Scientist: The target is 2-iminobutanoate/2-iminopropanoate deaminase from Teratosphaeriaceae. The site mixes aromatic and polar side chains with charges of both signs, spread over helices and loops. How does a nanobody cover that surface while satisfying the groups it takes out of water?

The target sequence: MSAIKKVVLTDKAPPPIKGVYNQAIVANGTVYCSGQIGTDPATGKIVEGDVQAHTHQIIKNLTAVLEAAGTSIDNVVKVNIFIADIKDFKAMNEVYMQYWGETKPARSCVQAQPPIAGLPVEIECIAVMPSDEAKSRL

The starting nanobody, numbered sequentially along its chain: QLQLVESGGGLVQAGGSMRLSCAASRNVKFFVMGWHRQAPGKQRELVAKILVRFPEYADSVKGRFTISRDNTKNTVYLQMNSLKVEDTAVYYCAAKDIKSNKTYWGQGTQVTVSS

Here is the predicted structure of the unmutated complex.
């Protein structure tokens, strides 16, 4: 059997590169989000500031993609972080911690330069769709 | 170039409640919003702050005070319940811009808790 893949597209997050990738794919109850950089979807420009401003914008972008997929940031199970300079790790975490409460996602963070020079961080995530029990309570 | 205007202070009896508001002159989506207080003869101390969803509180106010924000109104609130005489202070709204790392302050509002 082949899996059914649902394409996620929203104008509330930066557009994908047409013909190259999607903002996210849903398959088998799981949402796979493309990595996000600190682009403001309203202006199309990379946000000013350091790693904290970029982290904030990135997670806002991922949140918009997740909501368009029919899930939420609370259903994220895995986060992968690509940070350009490990000296920014603590500052990035200060903002990151504001998005998840008691049950935090599994996480990897590695030092790597995002594909545009000067960008301090890129983040991708994997989420699950809400359970049938949670949906019936809505 | 960010102006913060506090309101809602005044006199309240111990055990009572009060809600403070702080209106910002422009969009605050990239700001850590907070409340600080300064009692007579003491240094200004953090009461609560919030960027997104999970606020931080001073230990002395946990369980009694709740900070919230409404970005559509550029406004942050402090709900103060079970007030004590020790909560008497000038309460200041603060906004820290995470893009520039600059902090802006309101002029403060007096909260007086009488026994």
């Amino acid at each position: 059997m082949s899996a059914i893949k649902k394409v996620v597209l929203t104008d509330k997050a930066p557009p994908p590169i047409k013909g190259v990738y999607n903002q996210a794919i849903v398959a088998n109850g799981t949402v796979y989000c493309s990595g996000q950089i600190g682009t403001d979807p309203a202006t199309g420009k990379i946000v000013e500031g350091d790693v904290q401003a970029h982290t904030h914008q990135i997670i806002k972008n991922l949140t918009a993609v997740l909501e368009a997929a029919g899930t939420s940031i609370d259903n994220v199970v895995k986060v992968n972080i690509f940070i350009a300079d490990i000296k920014d790790f603590k500052a990035m975490n200060e903002v990151y911690m504001q998005y998840w409460g008691e049950t935090k996602p599994a996480r990897s963070c590695v030092q790597a330069q995002p594909p545009i020079a000067g960008l301090p961080v890129e983040i991708e995530c994997i989420a699950v769709m809400p359970s049938d029990e949670a949906k019936s309570r809505l | 170039q960010l102006q913060l205007v506090e309101s809602g202070g005044g006199l309240v009896q111990a055990g009572g409640s009060m809600r403070l508001s702080c209106a910002a002159s422009r969009n605050v989506k990239f700001f850590v919003m907070g409340w600080h207080r300064q009692a007579p003869g003491k240094q200004r101390e953090l009461v609560a702050k919030i960027l997104v969803r999970f606020p931080e509180y001073a230990d002395s106010v946990k369980g009694r005070f709740t900070i919230s924000r409404d970005n559509t109104k550029n406004t942050v609130y402090l709900q103060m319940n079970s007030l004590k005489v020790e909560d008497t202070a000038v309460y200041y709204c603060a906004a820290k811009d995470i893009k520039s790392n600059k902090t802006y302050w309101g002029q403060g509002t007096q909260v007086t808790v009488s026994s």

Colleague: The structures and outcomes are all computed, with nothing measured in a lab. Each round alters the best design so far, the incumbent, and is compared with it.

Scientist: Binder F30 in CDR1 rests on target V47, A53, H56 and Q57. In CDR2, R53 forms a salt bridge with target D74, and F54 covers target Q98 through G101. What is the impact of F30L+R53K+F54Y?

Colleague: Predicted binding decreases. No reliable complex emerges, so although each change is conservative, I can't say which is responsible.

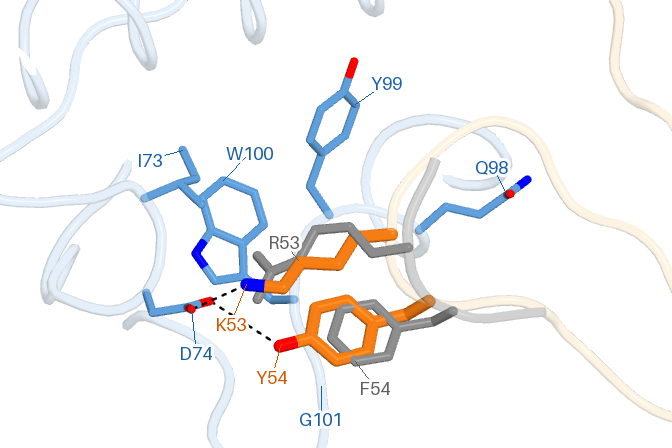
F54Y and R53K near target D74 and Q98 to G101, with old side chains gray, new ones orange and target residues blue. Here and below, any dashes link polar atoms that lie close in one sampled model; the description keeps to bonds found in a majority of the models.

Scientist: Binder V52 meets target Q98 and Y99. In CDR3, I98 meets target A53 and H56, while K99 grazes target E48, G49 and A53. Would V52I+I98L+K99E bind any differently?

Colleague: Yes, more weakly in the prediction, with no settled placement. Glutamate might be repelled by target E48.

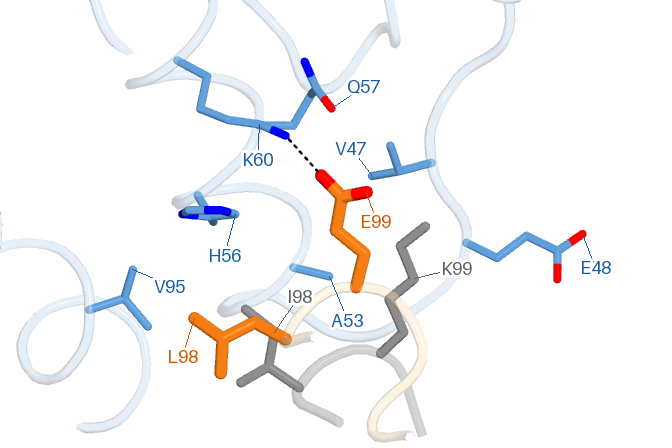
K99E and I98L near target E48, A53 and H56.

Scientist: F54N replaces the ring lying on target Q98 through G101. Up, down or flat?

Colleague: Predicted binding goes down. The new contacts are uncertain, but in this background a small amide apparently can't replace the ring's packing.

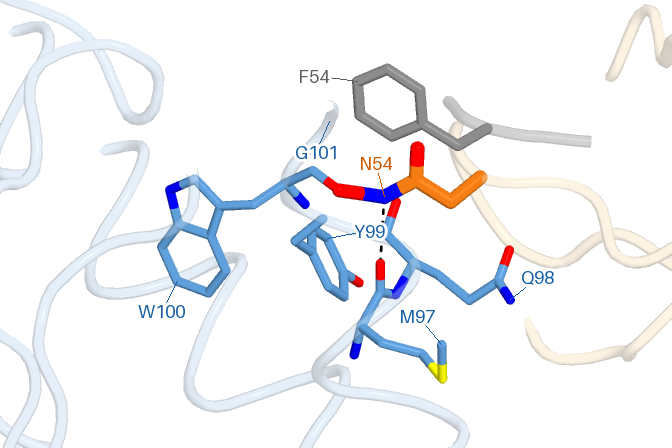
F54N beside target M97 to G101.

Scientist: F54M+N101K replaces that same ring and a CDR3 asparagine with no steady target contact. Does it compromise binding?

Colleague: It doesn't; predicted binding strengthens, and this becomes the incumbent. Binder K101 gains a salt bridge to target D50 and a hydrogen bond to target Q52. M54 fits against target Q98, W100 and G101, bonding backbone to backbone with Q98, and binder R53 adds packing on target I73 and Y99. The new charge pair plausibly helps, though neither change is isolated.

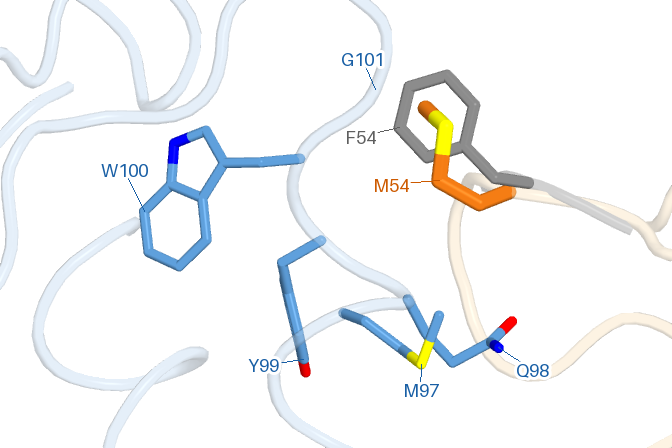
F54M beside target M97 to G101.

Scientist: Binder K29 hydrogen-bonds through its backbone to target H56, and F30 now covers target A53, H56 and Q57. What does K29N+F30L do?

Colleague: Predicted binding falls sharply, leaving no dependable contacts to inspect. Losing the ring is one possible cause.

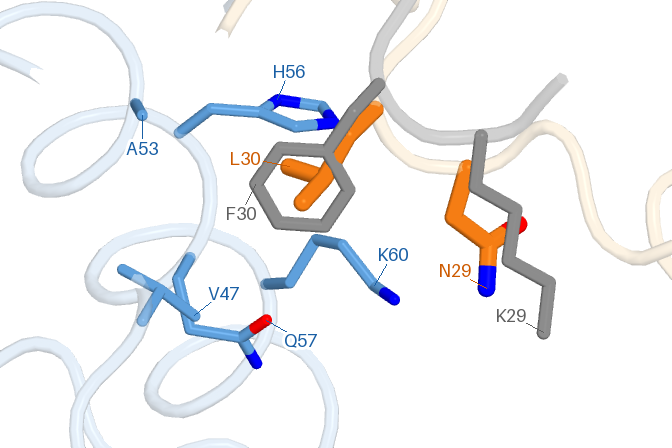
F30L and K29N near target H56, Q57 and K60.

Scientist: Would M54S, shortening the side chain against target Q98, W100 and G101, make a difference?

Colleague: Yes, it is expected to bind more weakly. Serine hydrogen-bonds to the target's M97 backbone and keeps contact with Q98, but no longer packs against W100 or G101. Binder R53 also loses its added packing. The new bond seems not to repay those losses.

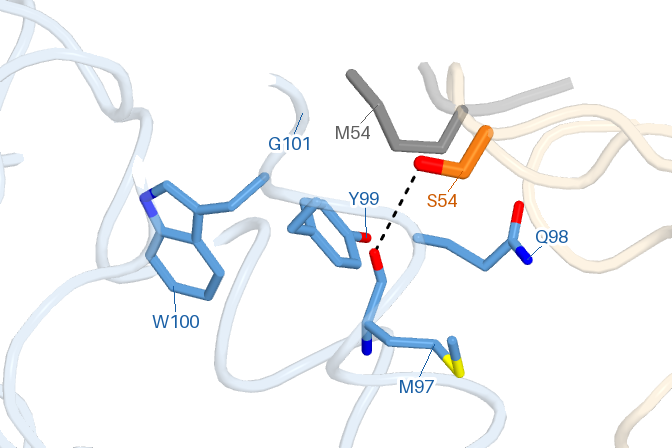
M54S beside target M97 to G101.

Scientist: F30I+K99E alters the ring on target H56 and the lysine skimming target E48. Up, down or flat?

Colleague: Far down, as computed, with the binder's position unresolved. Lost aromatic packing and charge repulsion could both contribute.

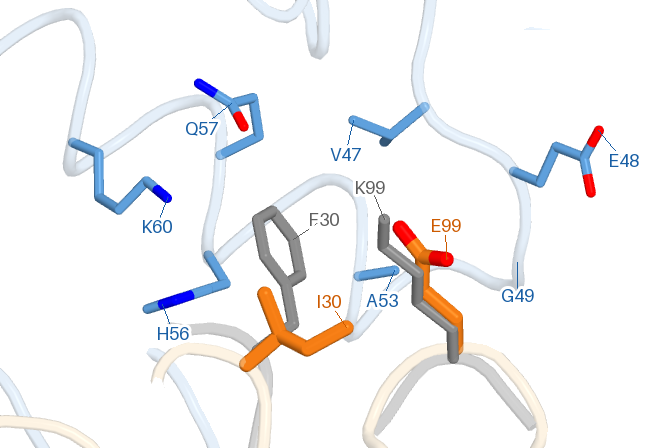
F30I and K99E near target E48, A53 and H56.

Scientist: Binder R53 pairs with target D74 and bonds to the target backbone at Q98 and Y99, while binder I98 touches target A53 and H56. Does R53K+I98M compromise binding?

Colleague: Yes, severely in the prediction, and no clear geometry results. Lysine keeps the charge but may not reproduce arginine's several hydrogen bonds. Methionine's share is unknown.

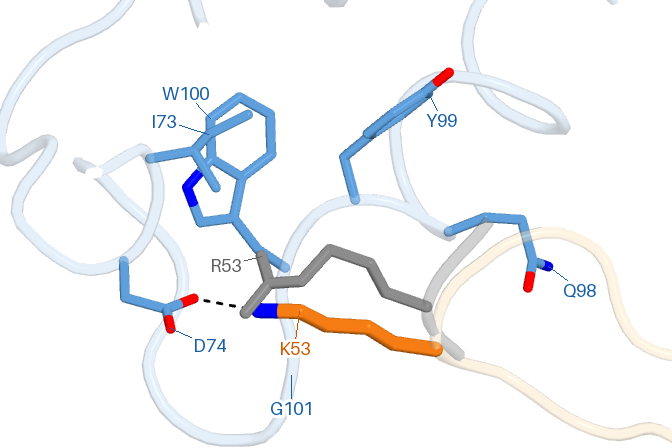
R53K near target I73, D74 and Y99.

Scientist: What is the impact of F30L alone, at the contact with target A53, H56 and Q57?

Colleague: Predicted binding drops steeply, without a convincing complex. Hydrophobicity alone seems insufficient: a flat ring probably lies against this helix better than a branched chain. This change could by itself account for the loss with K29N+F30L.

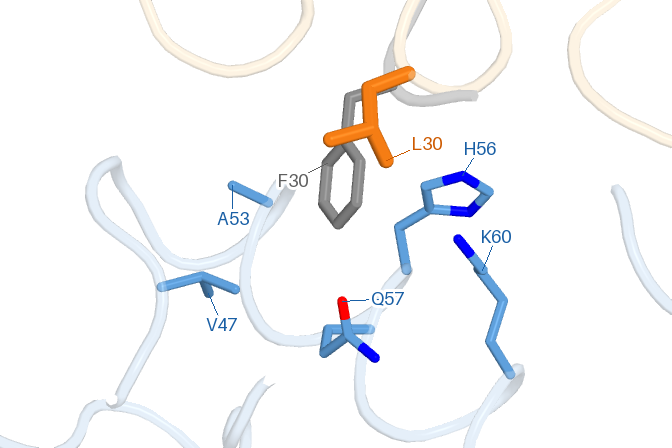
F30L against target A53, H56 and Q57.

Scientist: Would F30Q, on that same patch, bind differently from the incumbent?

Colleague: Yes, far more weakly, as modelled. Its contacts are unresolved, but a flexible polar chain presumably can't supply the ring's broad face either.

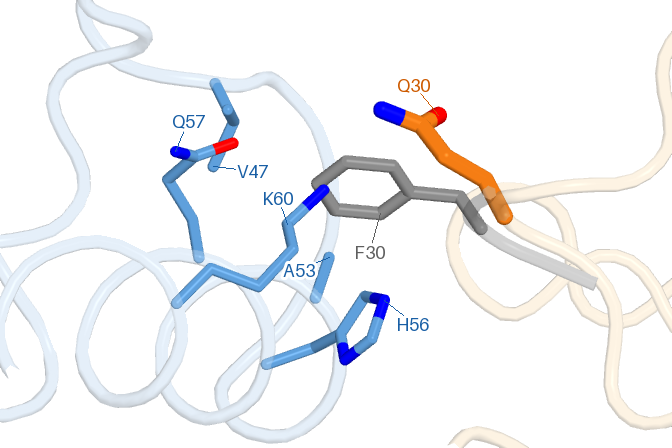
F30Q against target A53, H56 and Q57.

Scientist: F30L+L51R+K99L alters that ring, the CDR2 leucine against target H56 and Q98, and the lysine near target E48. Up, down or flat?

Colleague: Far down in predicted binding, with no trustworthy arrangement. F30L is damaging alone, so this says little about its companions.

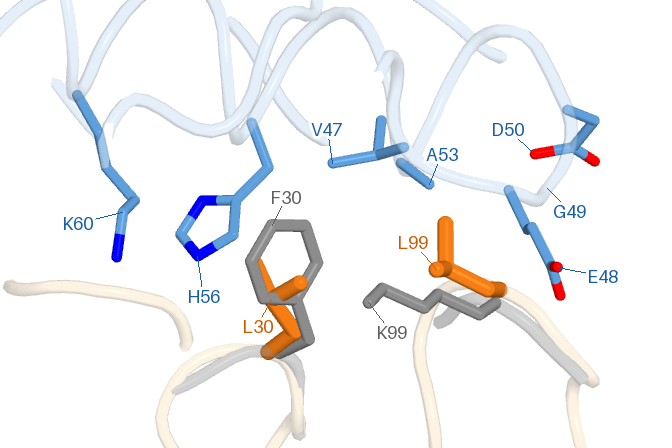
F30L and K99L, overlaid on the earlier design's pose, near target E48, A53 and H56.

Scientist: Binder F30 and L51 both touch target H56, and R53 reaches target D74. Is binding compromised by F30G+L51F+R53Y?

Colleague: Yes, the predicted loss is large, and the placement unclear. Removing both the CDR1 ring and arginine's charge could mask whatever L51F does.

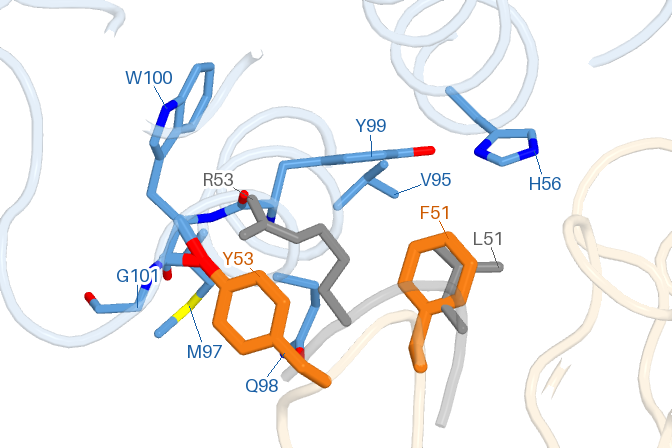
R53Y and L51F near target H56, V95, Q98 and Y99.

Scientist: Binder E56 has no steady target contact, whereas K101 engages target D50 and Q52. What follows from E56L+K101E?

Colleague: Computed binding decreases greatly. There is no firm structure to read, but an acid facing target D50 would likely turn attraction into repulsion. E56L may contribute too.

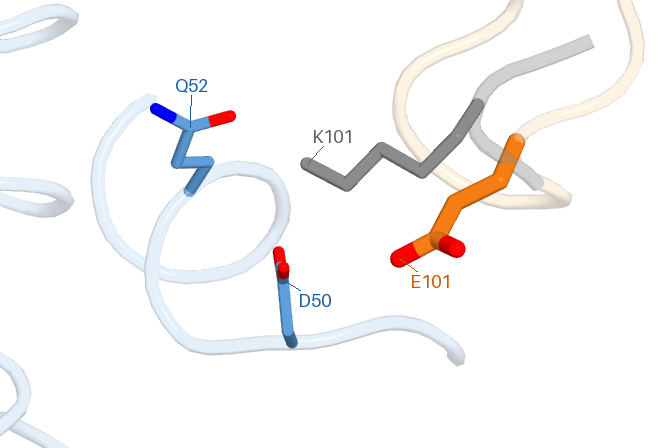
K101E near target D50 and Q52.

Scientist: Would L51T, at the contact with target H56 and Q98, alter binding?

Colleague: Yes, it is predicted to be much weaker, with no well-defined fit. Threonine is shorter and more polar, so it may leave that space poorly filled.

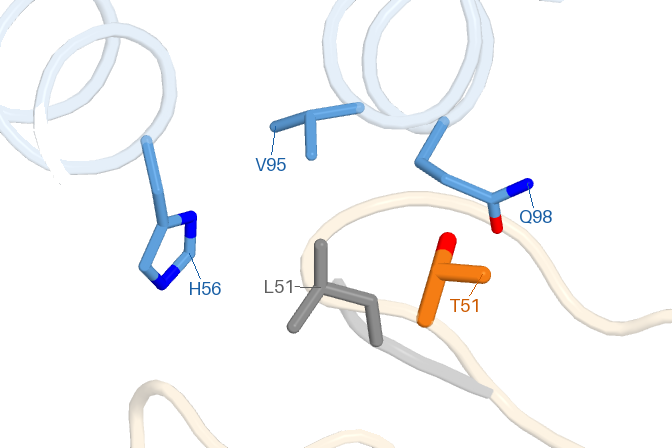
L51T, overlaid on the earlier design's pose, near target H56, V95 and Q98.

Scientist: Binder K29 and I98 both contact target H56, and M54 lies against target Q98, W100 and G101. Up, down or flat after K29T+M54V+I98Q?

Colleague: Far down, by prediction, and the contacts can't be assigned. Shortening one nonpolar side chain and making another polar may cost packing, but the three effects can't be separated.

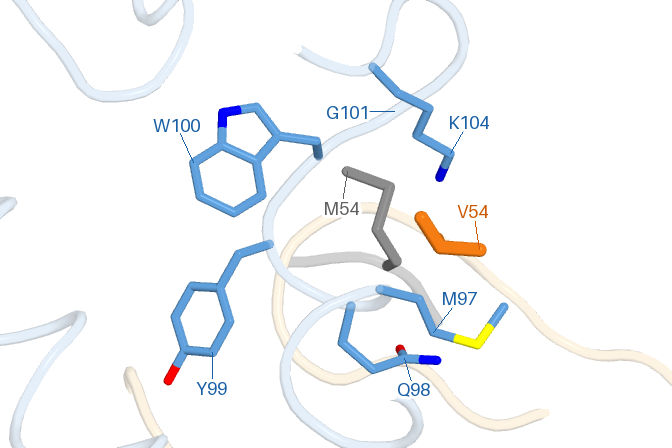
M54V near target Q98, W100 and G101.

Scientist: Does K29D, at the residue whose backbone bonds to target H56, compromise binding?

Colleague: It doesn't; it strengthens predicted binding and joins the incumbent. D29 keeps that bond and forms a salt bridge with target K60, which lies near the lysine in the starting design. Replacing a like charge with an opposite one is the likely reason. Binder L51 and M54 also gain hydrogen bonds from their backbones to target Q98, while R53 loses its packing on target I73.

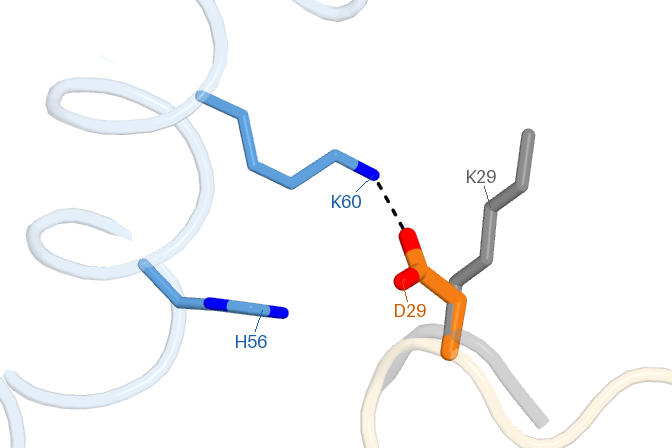
K29D near target H56 and K60.

Scientist: Binder I50 only brushes target Q98, L51 sits against target H56, V95 and Q98, and K99 grazes target E48. What is the effect of I50D+L51Q+K99Y?

Colleague: Predicted binding declines sharply, with no credible complex. Glutamine may undo leucine's nonpolar packing, and aspartate might unsettle CDR2, but no change is isolated.

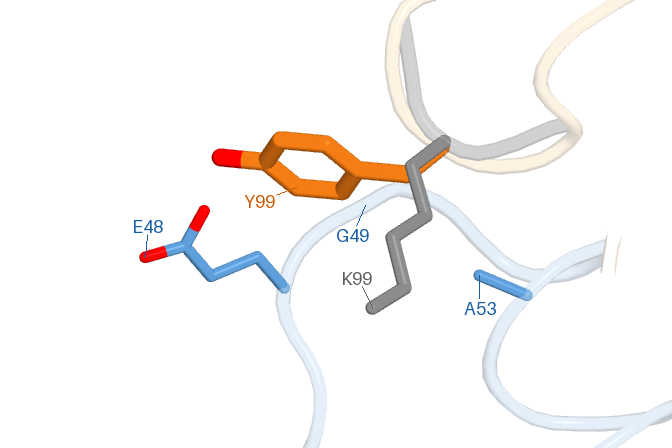
K99Y, overlaid on the earlier design's pose, near target E48, G49 and A53.

Scientist: Binder V32 makes no steady target contact, L51 meets target H56, V95 and Q98, and M54 meets target Q98, W100 and G101. Would V32P+L51F+M54N bind any differently?

Colleague: Yes, more strongly in the prediction, and all three are kept. F51 covers the same target residues as leucine, perhaps more fully, though its backbone bond to Q98 goes. N54 trades methionine's contacts for hydrogen bonds to the target backbone at M97 and W100, and binder R53 now lies against target W100. P32 has no steady contact to explain any effect. No single change earns the credit, and the loss with F54N suggests that asparagine's value depends on its surroundings.

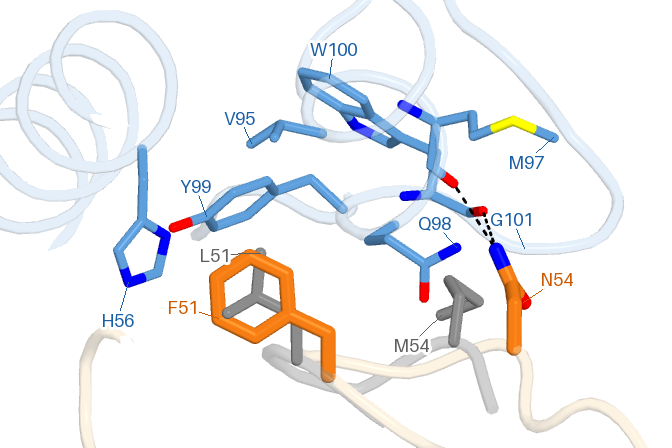
M54N and L51F near target H56, V95, M97 and W100.

Scientist: Which design ranks best overall?

Colleague: The one carrying K29D+V32P+L51F+F54N+N101K, predicted to bind far better than the start, with a confidently modelled interface.

Its sequence: QLQLVESGGGLVQAGGSMRLSCAASRNVDFFPMGWHRQAPGKQRELVAKIFVRNPEYADSVKGRFTISRDNTKNTVYLQMNSLKVEDTAVYYCAAKDIKSKKTYWGQGTQVTVSS

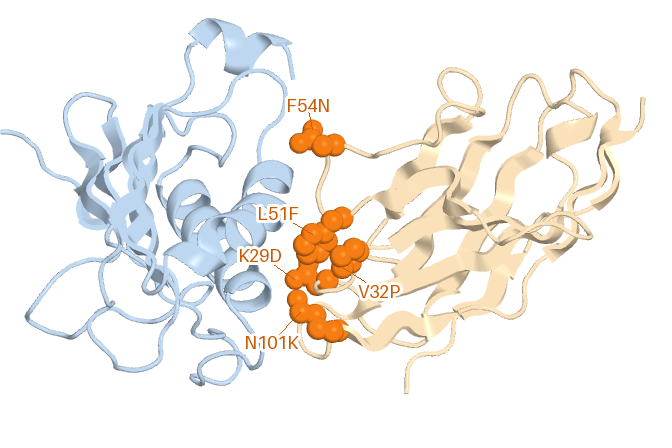
The whole final complex, with target pale blue, binder pale orange and side chains that differ from the start as orange spheres.

Scientist: So what does this target want from a binder?

Colleague: The predictions favor nonpolar packing around target H56, supplied by binder F30, F51 and I98, with binder V52 against target Q98 and Y99. They also favor three charge pairs: binder D29 with target K60, binder R53 with target D74, and binder K101 with target D50. Binder position 54 can offer methionine's packing or, in a suitable context, asparagine's hydrogen bonds to the target backbone. The case for V52, R53 and I98 is less direct, since none changes alone.

They disfavor replacing the binder's F30 ring with an aliphatic or polar chain, putting a small polar residue at its position 51, and probably setting like charges opposite target K60, D50 or E48.